# Editing an antibody against an OsmC family peroxiredoxin

A phenylalanine sits on a strand of our target, next to a glutamate-rich helix. The protein is an OsmC family peroxiredoxin from an Acidobacteriota bacterium, and the binder is an antibody Fv.

Target: MDDEQGNSGAKPIELALLALGGCTGFDVITILRKMRQPVVGYDIELHAQQRSEPPRVFTHVTIKHKLSGRIKPEALEKAIHLSETRYCSVSAMIAKTAKIETTFEIIPETEAAGE

Starting antibody: VH: QVQLQESGPGLVKPSETLSLTCTVSGGSISDQYIRWGWIRQPPGKGLEWIGSIYDDGSTYYNPSLKSRVTISVDTSKNQFSLKMNSMTAADTAVYYCARIERGRRGGEYLAFAIQFAYWGQGTLVTVSS VL: QSALTQPPSVSGAPGQRVAISCTGSSANLDGYRKAHWYQQLPRTAPKLLIYGADKRASGVPDRFSGSQSGTSASLVITGLQPEDEADYFCQSFDYDNDAYVFGTGTKVTVL

Backbone model:
Amino acid sequence: MDDEQGNSGAKPIELALLALGGCTGFDVITILRKMRQPVVGYDIELHAQQRSEPPRVFTHVTIKHKLSGRIKPEALEKAIHLSETRYCSVSAMIAKTAKIETTFEIIPETEAAGE
Amino acid sequence: QVQLQESGPGLVKPSETLSLTCTVSGGSISDQYIRWGWIRQPPGKGLEWIGSIYDDGSTYYNPSLKSRVTISVDTSKNQFSLKMNSMTAADTAVYYCARIERGRRGGEYLAFAIQFAYWGQGTLVTVSS
Amino acid sequence: QSALTQPPSVSGAPGQRVAISCTGSSANLDGYRKAHWYQQLPRTAPKLLIYGADKRASGVPDRFSGSQSGTSASLVITGLQPEDEADYFCQSFDYDNDAYVFGTGTKVTVL
């Protein structure tokens, strides 16, 4: 087990970053739909910096929410706020040791993707 | 640069409706990320957000001013307006219009970085018999 | 509703450093919710000074700086100048009440 972890598989810390993306991404899409926002597409990008010395915890995390549809920016921010402060345990845990910066981009018209 | 100018009466009688208009120049009112807002400041006191509107007519109001406020937009005139019913002496204030923006980094918007980027000069509205 | 609390006044001599605090709650000011700062010169409209806790608006001198930790934000003016005599307001968004909120305001006096 130890041999393969060092050479070929995703590192455990990378799974923590994916868990953050899954956790907050699920919250945000769920909340936006409850707010009747017409989400056409949704991608989330995460990037993290780690301490150079062990234990190599995250020190900085950026979260970018990329949405398409006629979504009000306030609705998106409300959804992000609720996820980060109320629902996402992973975000709350990571925020204790890392600075999190959250951004977004909304593309209002792209219903015709794939044509 | 974007400039905002308030217009309307400076004197309103108690119980009557205040009606103000903000004219935007140097830029278009139509923008999906920009809200257009009204703020007031009683003489010698702090600032209070009244409400805001998007170019599509979607409105957001300060809950404390409960339904006596109506904000509207006329994109063909590059204007937005405030009506406030049932004015009292406590409503005497300088009224500002403003452009509400979000902080940006390149093509991305910073979450939770909503600021009143440009303000009109303000117009004093006195509520008096 | 809930307000951002600021000291009513601070003062300093020309060239000195002054700091203005802005204290809120987890609903309107925390590691995610950033404060913004406005300068209001006498009988003029407010002007955006600092946004996103620590970013200067265009044309603002670098002697103005902002910072934020937890539910508290701070505006610092170094090299205080006579033209800095003004009222200063912080601002955020209150997510419990869905409202933009301004601080109580601080008058800076240059001695």

Numbering runs sequentially along each chain. All structures and binding changes here are computed, not measured. Each variant is built on and compared with the incumbent, the best design so far.

## Heavy-chain Ala111Gly + light-chain Tyr32Ser

Consider Ala111Gly + Tyr32Ser, which is predicted to worsen binding sharply. Heavy-chain Ala111 pairs backbones with target Thr102 and touches target Phe104, while light-chain Tyr32 rests against target Glu84 and Ile100. Shrinking both may remove support, but the variant has no reliable docked structure to inspect.

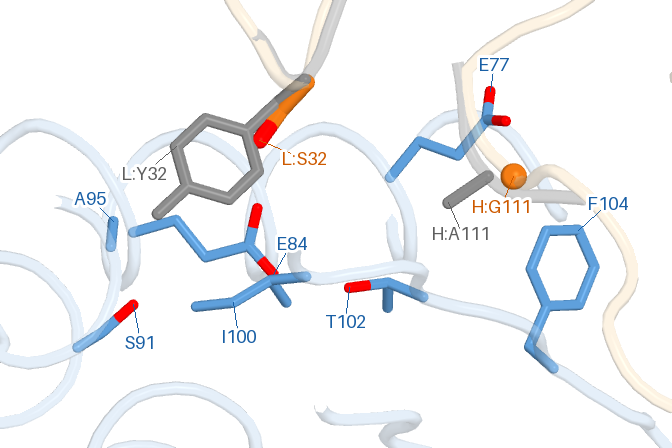
Ala111Gly + Tyr32Ser overlaid on the earlier pose near target Glu84, Thr102 and Phe104, with old side chains gray, new ones orange and target residues blue. Each close-up shows one of several predicted models, with close polar atoms joined by dashes; the description keeps to bonds found in a majority of the models.

## Heavy-chain Arg104Glu + light-chain Tyr32Phe + Tyr95Phe + Asp98Glu

The Arg104Glu + Tyr32Phe + Tyr95Phe + Asp98Glu variant is predicted to bind much worse. Originally, the light-chain tyrosines meet target Glu84, Ile100 and His81, and the other two positions make little contact. The new placement is uncertain, leaving the loss unexplained.

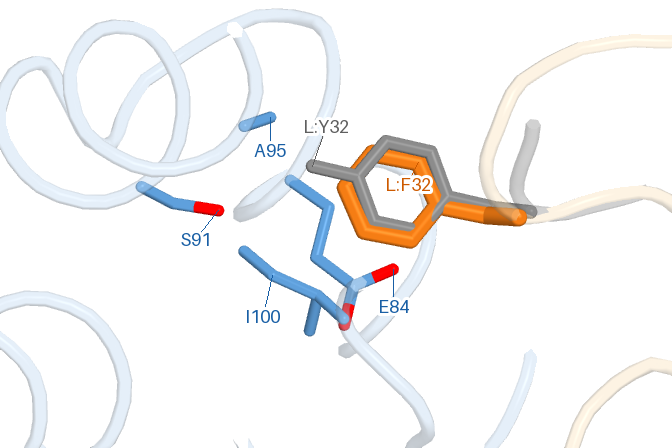
Light-chain Tyr32Phe near target Glu84 and Ile100.

## Heavy-chain Tyr54Leu + Arg105Gln + Glu108His + Leu110Glu

With Tyr54Leu + Arg105Gln + Glu108His + Leu110Glu in place, modelled binding loosens. Position 54 loses its hydrogen bond to target Glu74, and positions 105 and 108 lose salt bridges to target Glu101 and Lys64. Position 110 also leaves target Glu101. Lost charge pairing plausibly contributes.

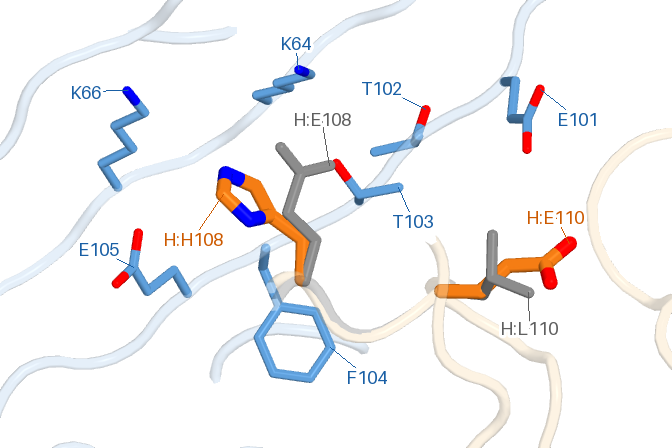
Heavy-chain Glu108His + Leu110Glu near target Lys64, Glu101 and Thr103.

## Heavy-chain Gln32Tyr + Ala111Lys

Consider Gln32Tyr + Ala111Lys, which is expected to weaken binding greatly. The glutamine only grazes the target, whereas the alanine nestles against target Thr102 and Phe104. A long, charged lysine may fit poorly there, though no dependable pose confirms it.

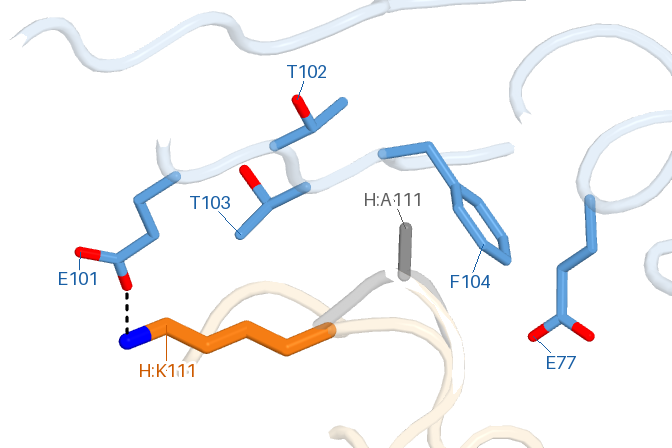
Heavy-chain Ala111Lys near target Glu77, Thr102 and Phe104.

## Heavy-chain Glu108Asn + Tyr109Met + light-chain Arg33Ser

The Glu108Asn + Tyr109Met + Arg33Ser variant is predicted to bind far worse. The original side chains supply, respectively, a salt bridge to target Lys64, contact with target Phe104 and a hydrogen bond to target His81. Without a trustworthy new pose, the cause stays open.

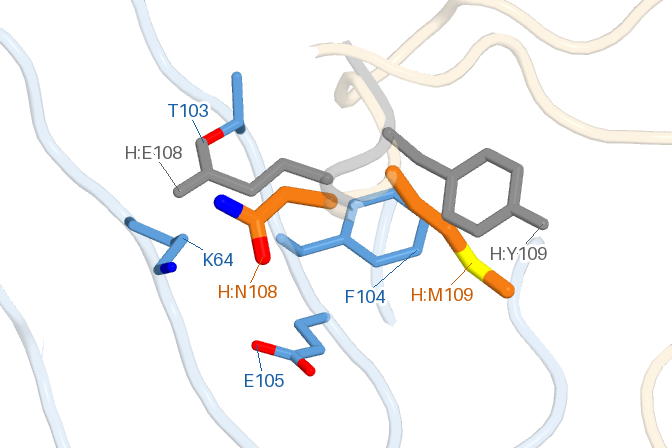
Heavy-chain Glu108Asn + Tyr109Met near target Lys64 and Phe104.

## Heavy-chain Gln32Arg + Phe112Tyr + Ile114Leu

Once Gln32Arg + Phe112Tyr + Ile114Leu is introduced, predicted binding tightens. Arginine reaches the backbone of target Ile71 with a hydrogen bond that glutamine lacks. Tyrosine gives up some contact with the target helix but hydrogen-bonds to its Glu84, while position 114 stays peripheral. The new bonds may share the credit, and this becomes the incumbent.

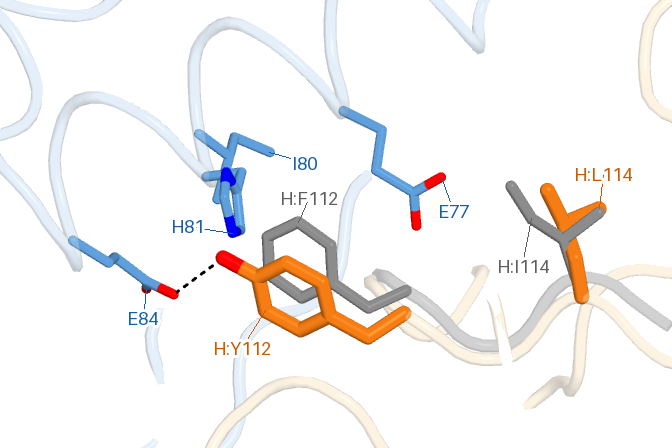
Heavy-chain Phe112Tyr + Ile114Leu near target Glu77, His81 and Glu84.

## Heavy-chain Arg32Ser + light-chain Arg33Val

Consider Arg32Ser + Arg33Val, which lowers predicted binding steeply. Serine drops the new bond to target Ile71, and valine loses the hydrogen bond to target His81. Both seem too short to replace arginine.

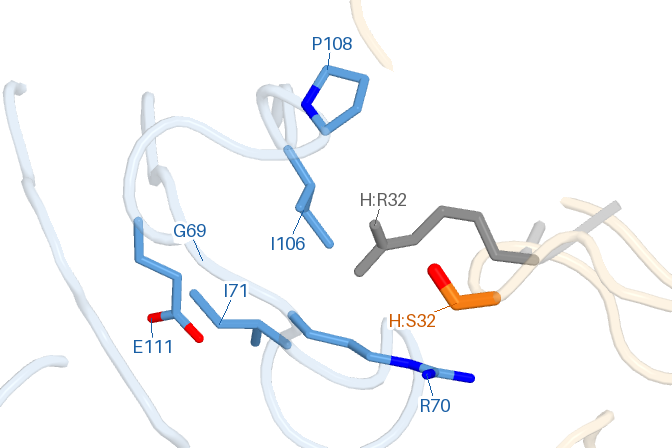
Heavy-chain Arg32Ser near target Arg70 and Ile71.

## Heavy-chain Ala111Ile + light-chain Tyr32Gly + Tyr95Asp

The Ala111Ile + Tyr32Gly + Tyr95Asp variant is expected to bind worse. Isoleucine adds contact with target Glu77 and Ile80, but glycine abandons target Glu84 and Thr85. Aspartate shifts position 95's hydrogen bond from target Glu77 to His81. Losing the aromatic rings may outweigh the gains.

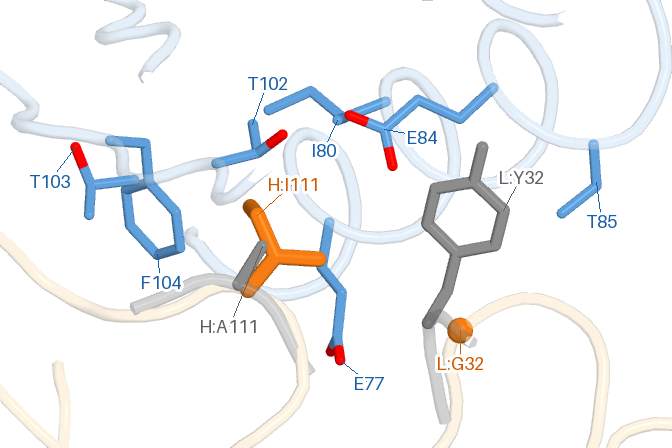
Heavy-chain Ala111Ile + light-chain Tyr32Gly near target Ile80, Glu84 and Thr102.

## Heavy-chain Asp56Ala + Ala111Phe + Leu114Phe + light-chain Tyr32Arg

With Asp56Ala + Ala111Phe + Leu114Phe + Tyr32Arg, the modelled grip weakens. Positions 56 and 114 remain marginal. Heavy-chain Phe111 reaches the target helix, and light-chain Arg32 forms a salt bridge with target Glu84. Yet heavy-chain Tyr112 loses its backbone bond to target Glu77, suggesting that neighboring bulk displaces it.

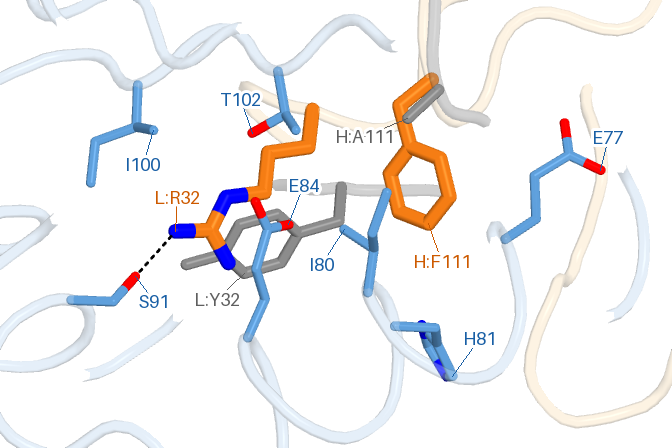
Heavy-chain Ala111Phe + light-chain Tyr32Arg near target Ile80, His81 and Glu84.

## Heavy-chain Gln115Ile + light-chain Tyr95Phe

Consider Gln115Ile + Tyr95Phe, which is predicted to improve binding. Position 115 has no steady target contact either way. Phenylalanine loses the hydrogen bond to target Glu77 but stays against it and His81, so the hydroxyl looks dispensable. These contacts do not explain the gain, but both replacements join the incumbent.

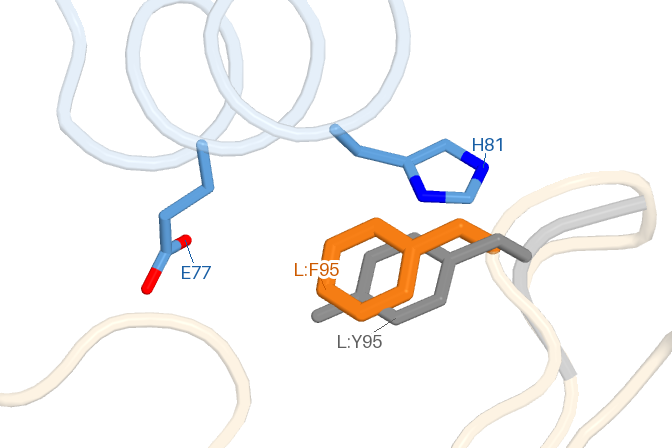
Light-chain Tyr95Phe beside target Glu77 and His81.

## Heavy-chain Arg102Lys + light-chain Phe95Leu

The Arg102Lys + Phe95Leu variant binds far worse in the prediction and lacks a credible pose. Both original residues meet target Glu77, the arginine through a salt bridge. Keeping charge and hydrophobicity is apparently insufficient, so the shape of either flat group, guanidinium or ring, may matter.

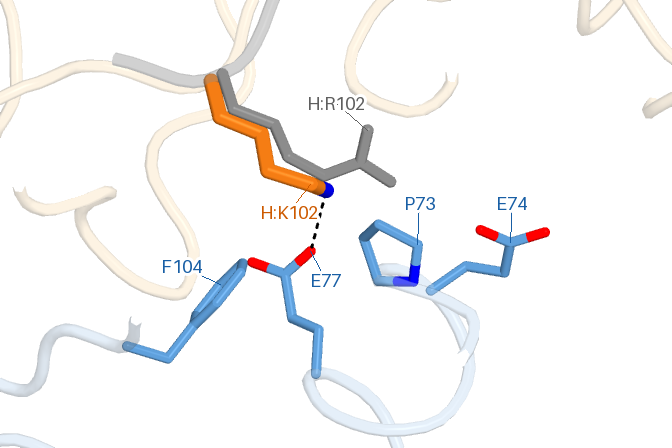
Heavy-chain Arg102Lys near target Glu74, Glu77 and Phe104.

## Heavy-chain Arg105Ile + Tyr109Trp + light-chain Arg33Asn

Once Arg105Ile + Tyr109Trp + Arg33Asn goes in, predicted binding falls sharply. Tryptophan preserves tyrosine's contacts with target Phe104. Isoleucine cannot form the salt bridge to target Glu101, and asparagine loses touch with target His81, making the missing arginines the likelier causes.

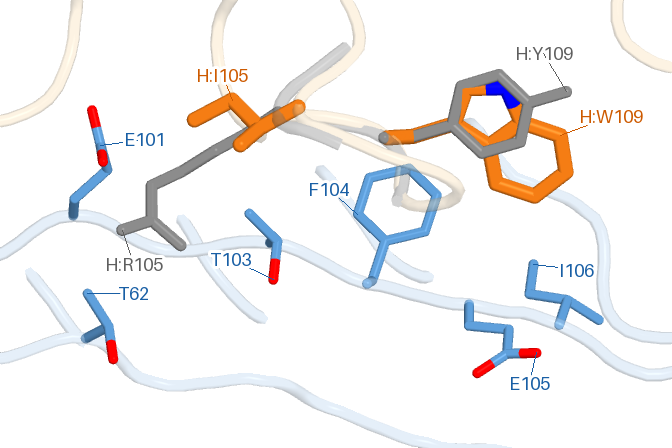
Heavy-chain Tyr109Trp + Arg105Ile near target Glu101 and Phe104.

## Heavy-chain Arg105Thr + Tyr109Gln + Leu110His + light-chain Arg33Tyr

Consider Arg105Thr + Tyr109Gln + Leu110His + Arg33Tyr, which is expected to worsen binding greatly. The same arginines go, along with side chains touching target Phe104 and Glu101. The resulting arrangement is too uncertain to separate their effects.

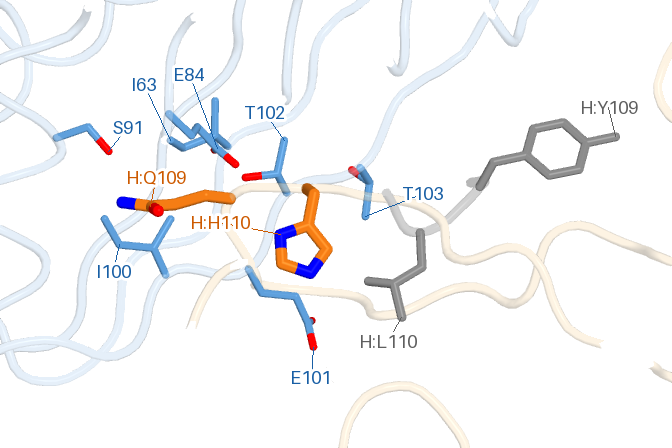
Heavy-chain Tyr109Gln + Leu110His overlaid on the earlier pose near target Glu101, Thr102 and Thr103.

## Heavy-chain Tyr109Thr + Tyr112Leu + light-chain Leu29Pro + Gly31Met

The Tyr109Thr + Tyr112Leu + Leu29Pro + Gly31Met variant is predicted to bind better and becomes the incumbent. Threonine keeps the backbone pairing with target Phe104, which heavy-chain Tyr33 and Ala111 now also touch. Leucine gives up the bond to target Glu84 but regains a backbone bond to target Glu77. Neither new light-chain residue makes steady contact. A snugger heavy-chain fit may explain the gain.

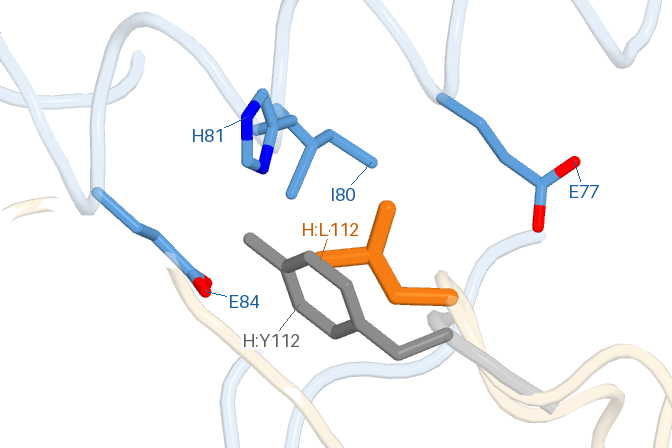
Heavy-chain Tyr112Leu near target Glu77, His81 and Glu84.

## Heavy-chain Tyr33Phe + Arg35Asn + Thr109Tyr + light-chain Asp98Trp

With Tyr33Phe + Arg35Asn + Thr109Tyr + Asp98Trp, modelled binding becomes much looser. Phenylalanine lacks the hydroxyl to bond with target Ile106's backbone, and tryptophan forfeits the salt bridge to target Lys78. Position 35 loses a faint contact, while position 109 keeps its backbone pairing. The missing polar links probably contribute.

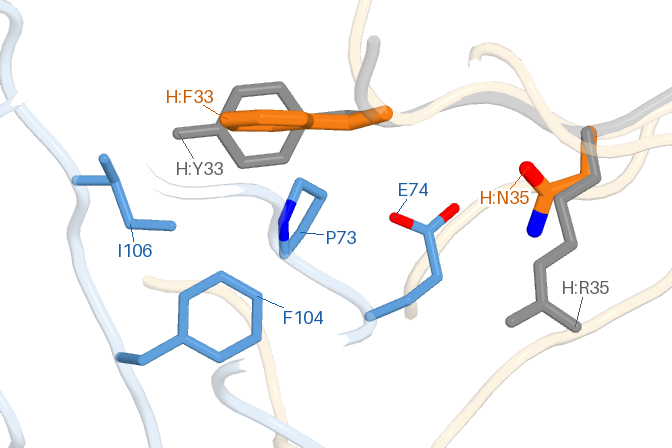
Heavy-chain Tyr33Phe + Arg35Asn near target Pro73, Glu74 and Ile106.

## Heavy-chain Tyr33Thr + Leu110Tyr + Leu112Ser + light-chain Phe95Tyr

Consider Tyr33Thr + Leu110Tyr + Leu112Ser + Phe95Tyr, which is predicted to weaken binding severely. Threonine lets go of target Pro73, Phe104 and Ile106, and serine largely leaves the target helix. The new tyrosines add contacts with target Glu101, Thr103 and Glu77, apparently too little to compensate.

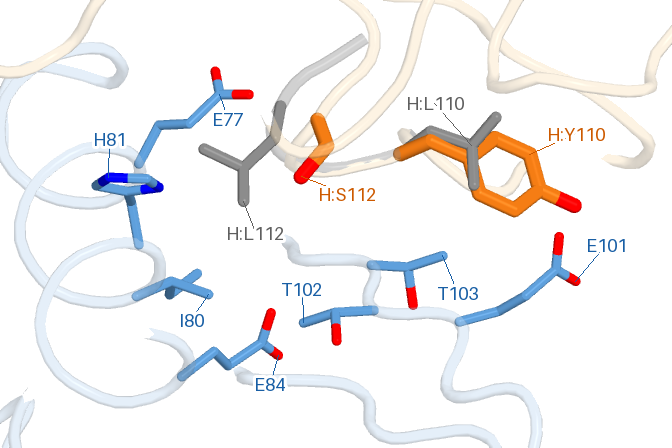
Heavy-chain Leu110Tyr + Leu112Ser near target Glu77, His81 and Glu101.

## What this target wants

The best design carries heavy-chain Gln32Arg + Tyr109Thr + Phe112Leu + Ile114Leu + Gln115Ile and light-chain Leu29Pro + Gly31Met + Tyr95Phe. It is predicted to bind far better than the start, with a confidently modelled interface.

Final antibody: VH: QVQLQESGPGLVKPSETLSLTCTVSGGSISDRYIRWGWIRQPPGKGLEWIGSIYDDGSTYYNPSLKSRVTISVDTSKNQFSLKMNSMTAADTAVYYCARIERGRRGGETLALALIFAYWGQGTLVTVSS VL: QSALTQPPSVSGAPGQRVAISCTGSSANPDMYRKAHWYQQLPRTAPKLLIYGADKRASGVPDRFSGSQSGTSASLVITGLQPEDEADYFCQSFDFDNDAYVFGTGTKVTVL

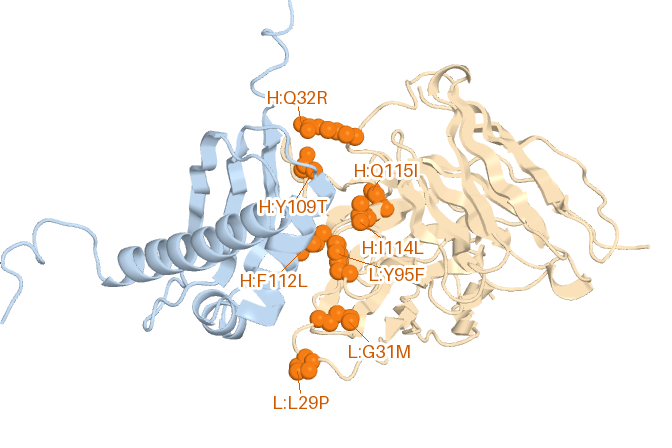
The final complex, with the target pale blue, the antibody pale orange and changed side chains as orange spheres.

The predictions favor a heavy-chain loop that pairs backbones with target Thr102 and Phe104, using compact Ala111 and Thr109. They favor hydrophobic side chains, heavy-chain Leu112 and light-chain Phe95, against target His81. Heavy-chain Arg32, Tyr33 and Tyr54 supply hydrogen bonds to target Ile71, Ile106 and Glu74, respectively.

Complementary charges complete the site: heavy-chain Arg102, Arg105 and Glu108 meet target Glu77, Glu101 and Lys64, while light-chain Asp54, Lys55, Asp96 and Asp98 meet target Lys99, Glu101, Arg86 and Lys78.

The predictions discourage breaking these pairs, putting glycine or bulk at heavy-chain 111, and replacing heavy-chain Tyr33 or light-chain Tyr32 and Arg33. Because every variant combines replacements, each individual preference remains an inference.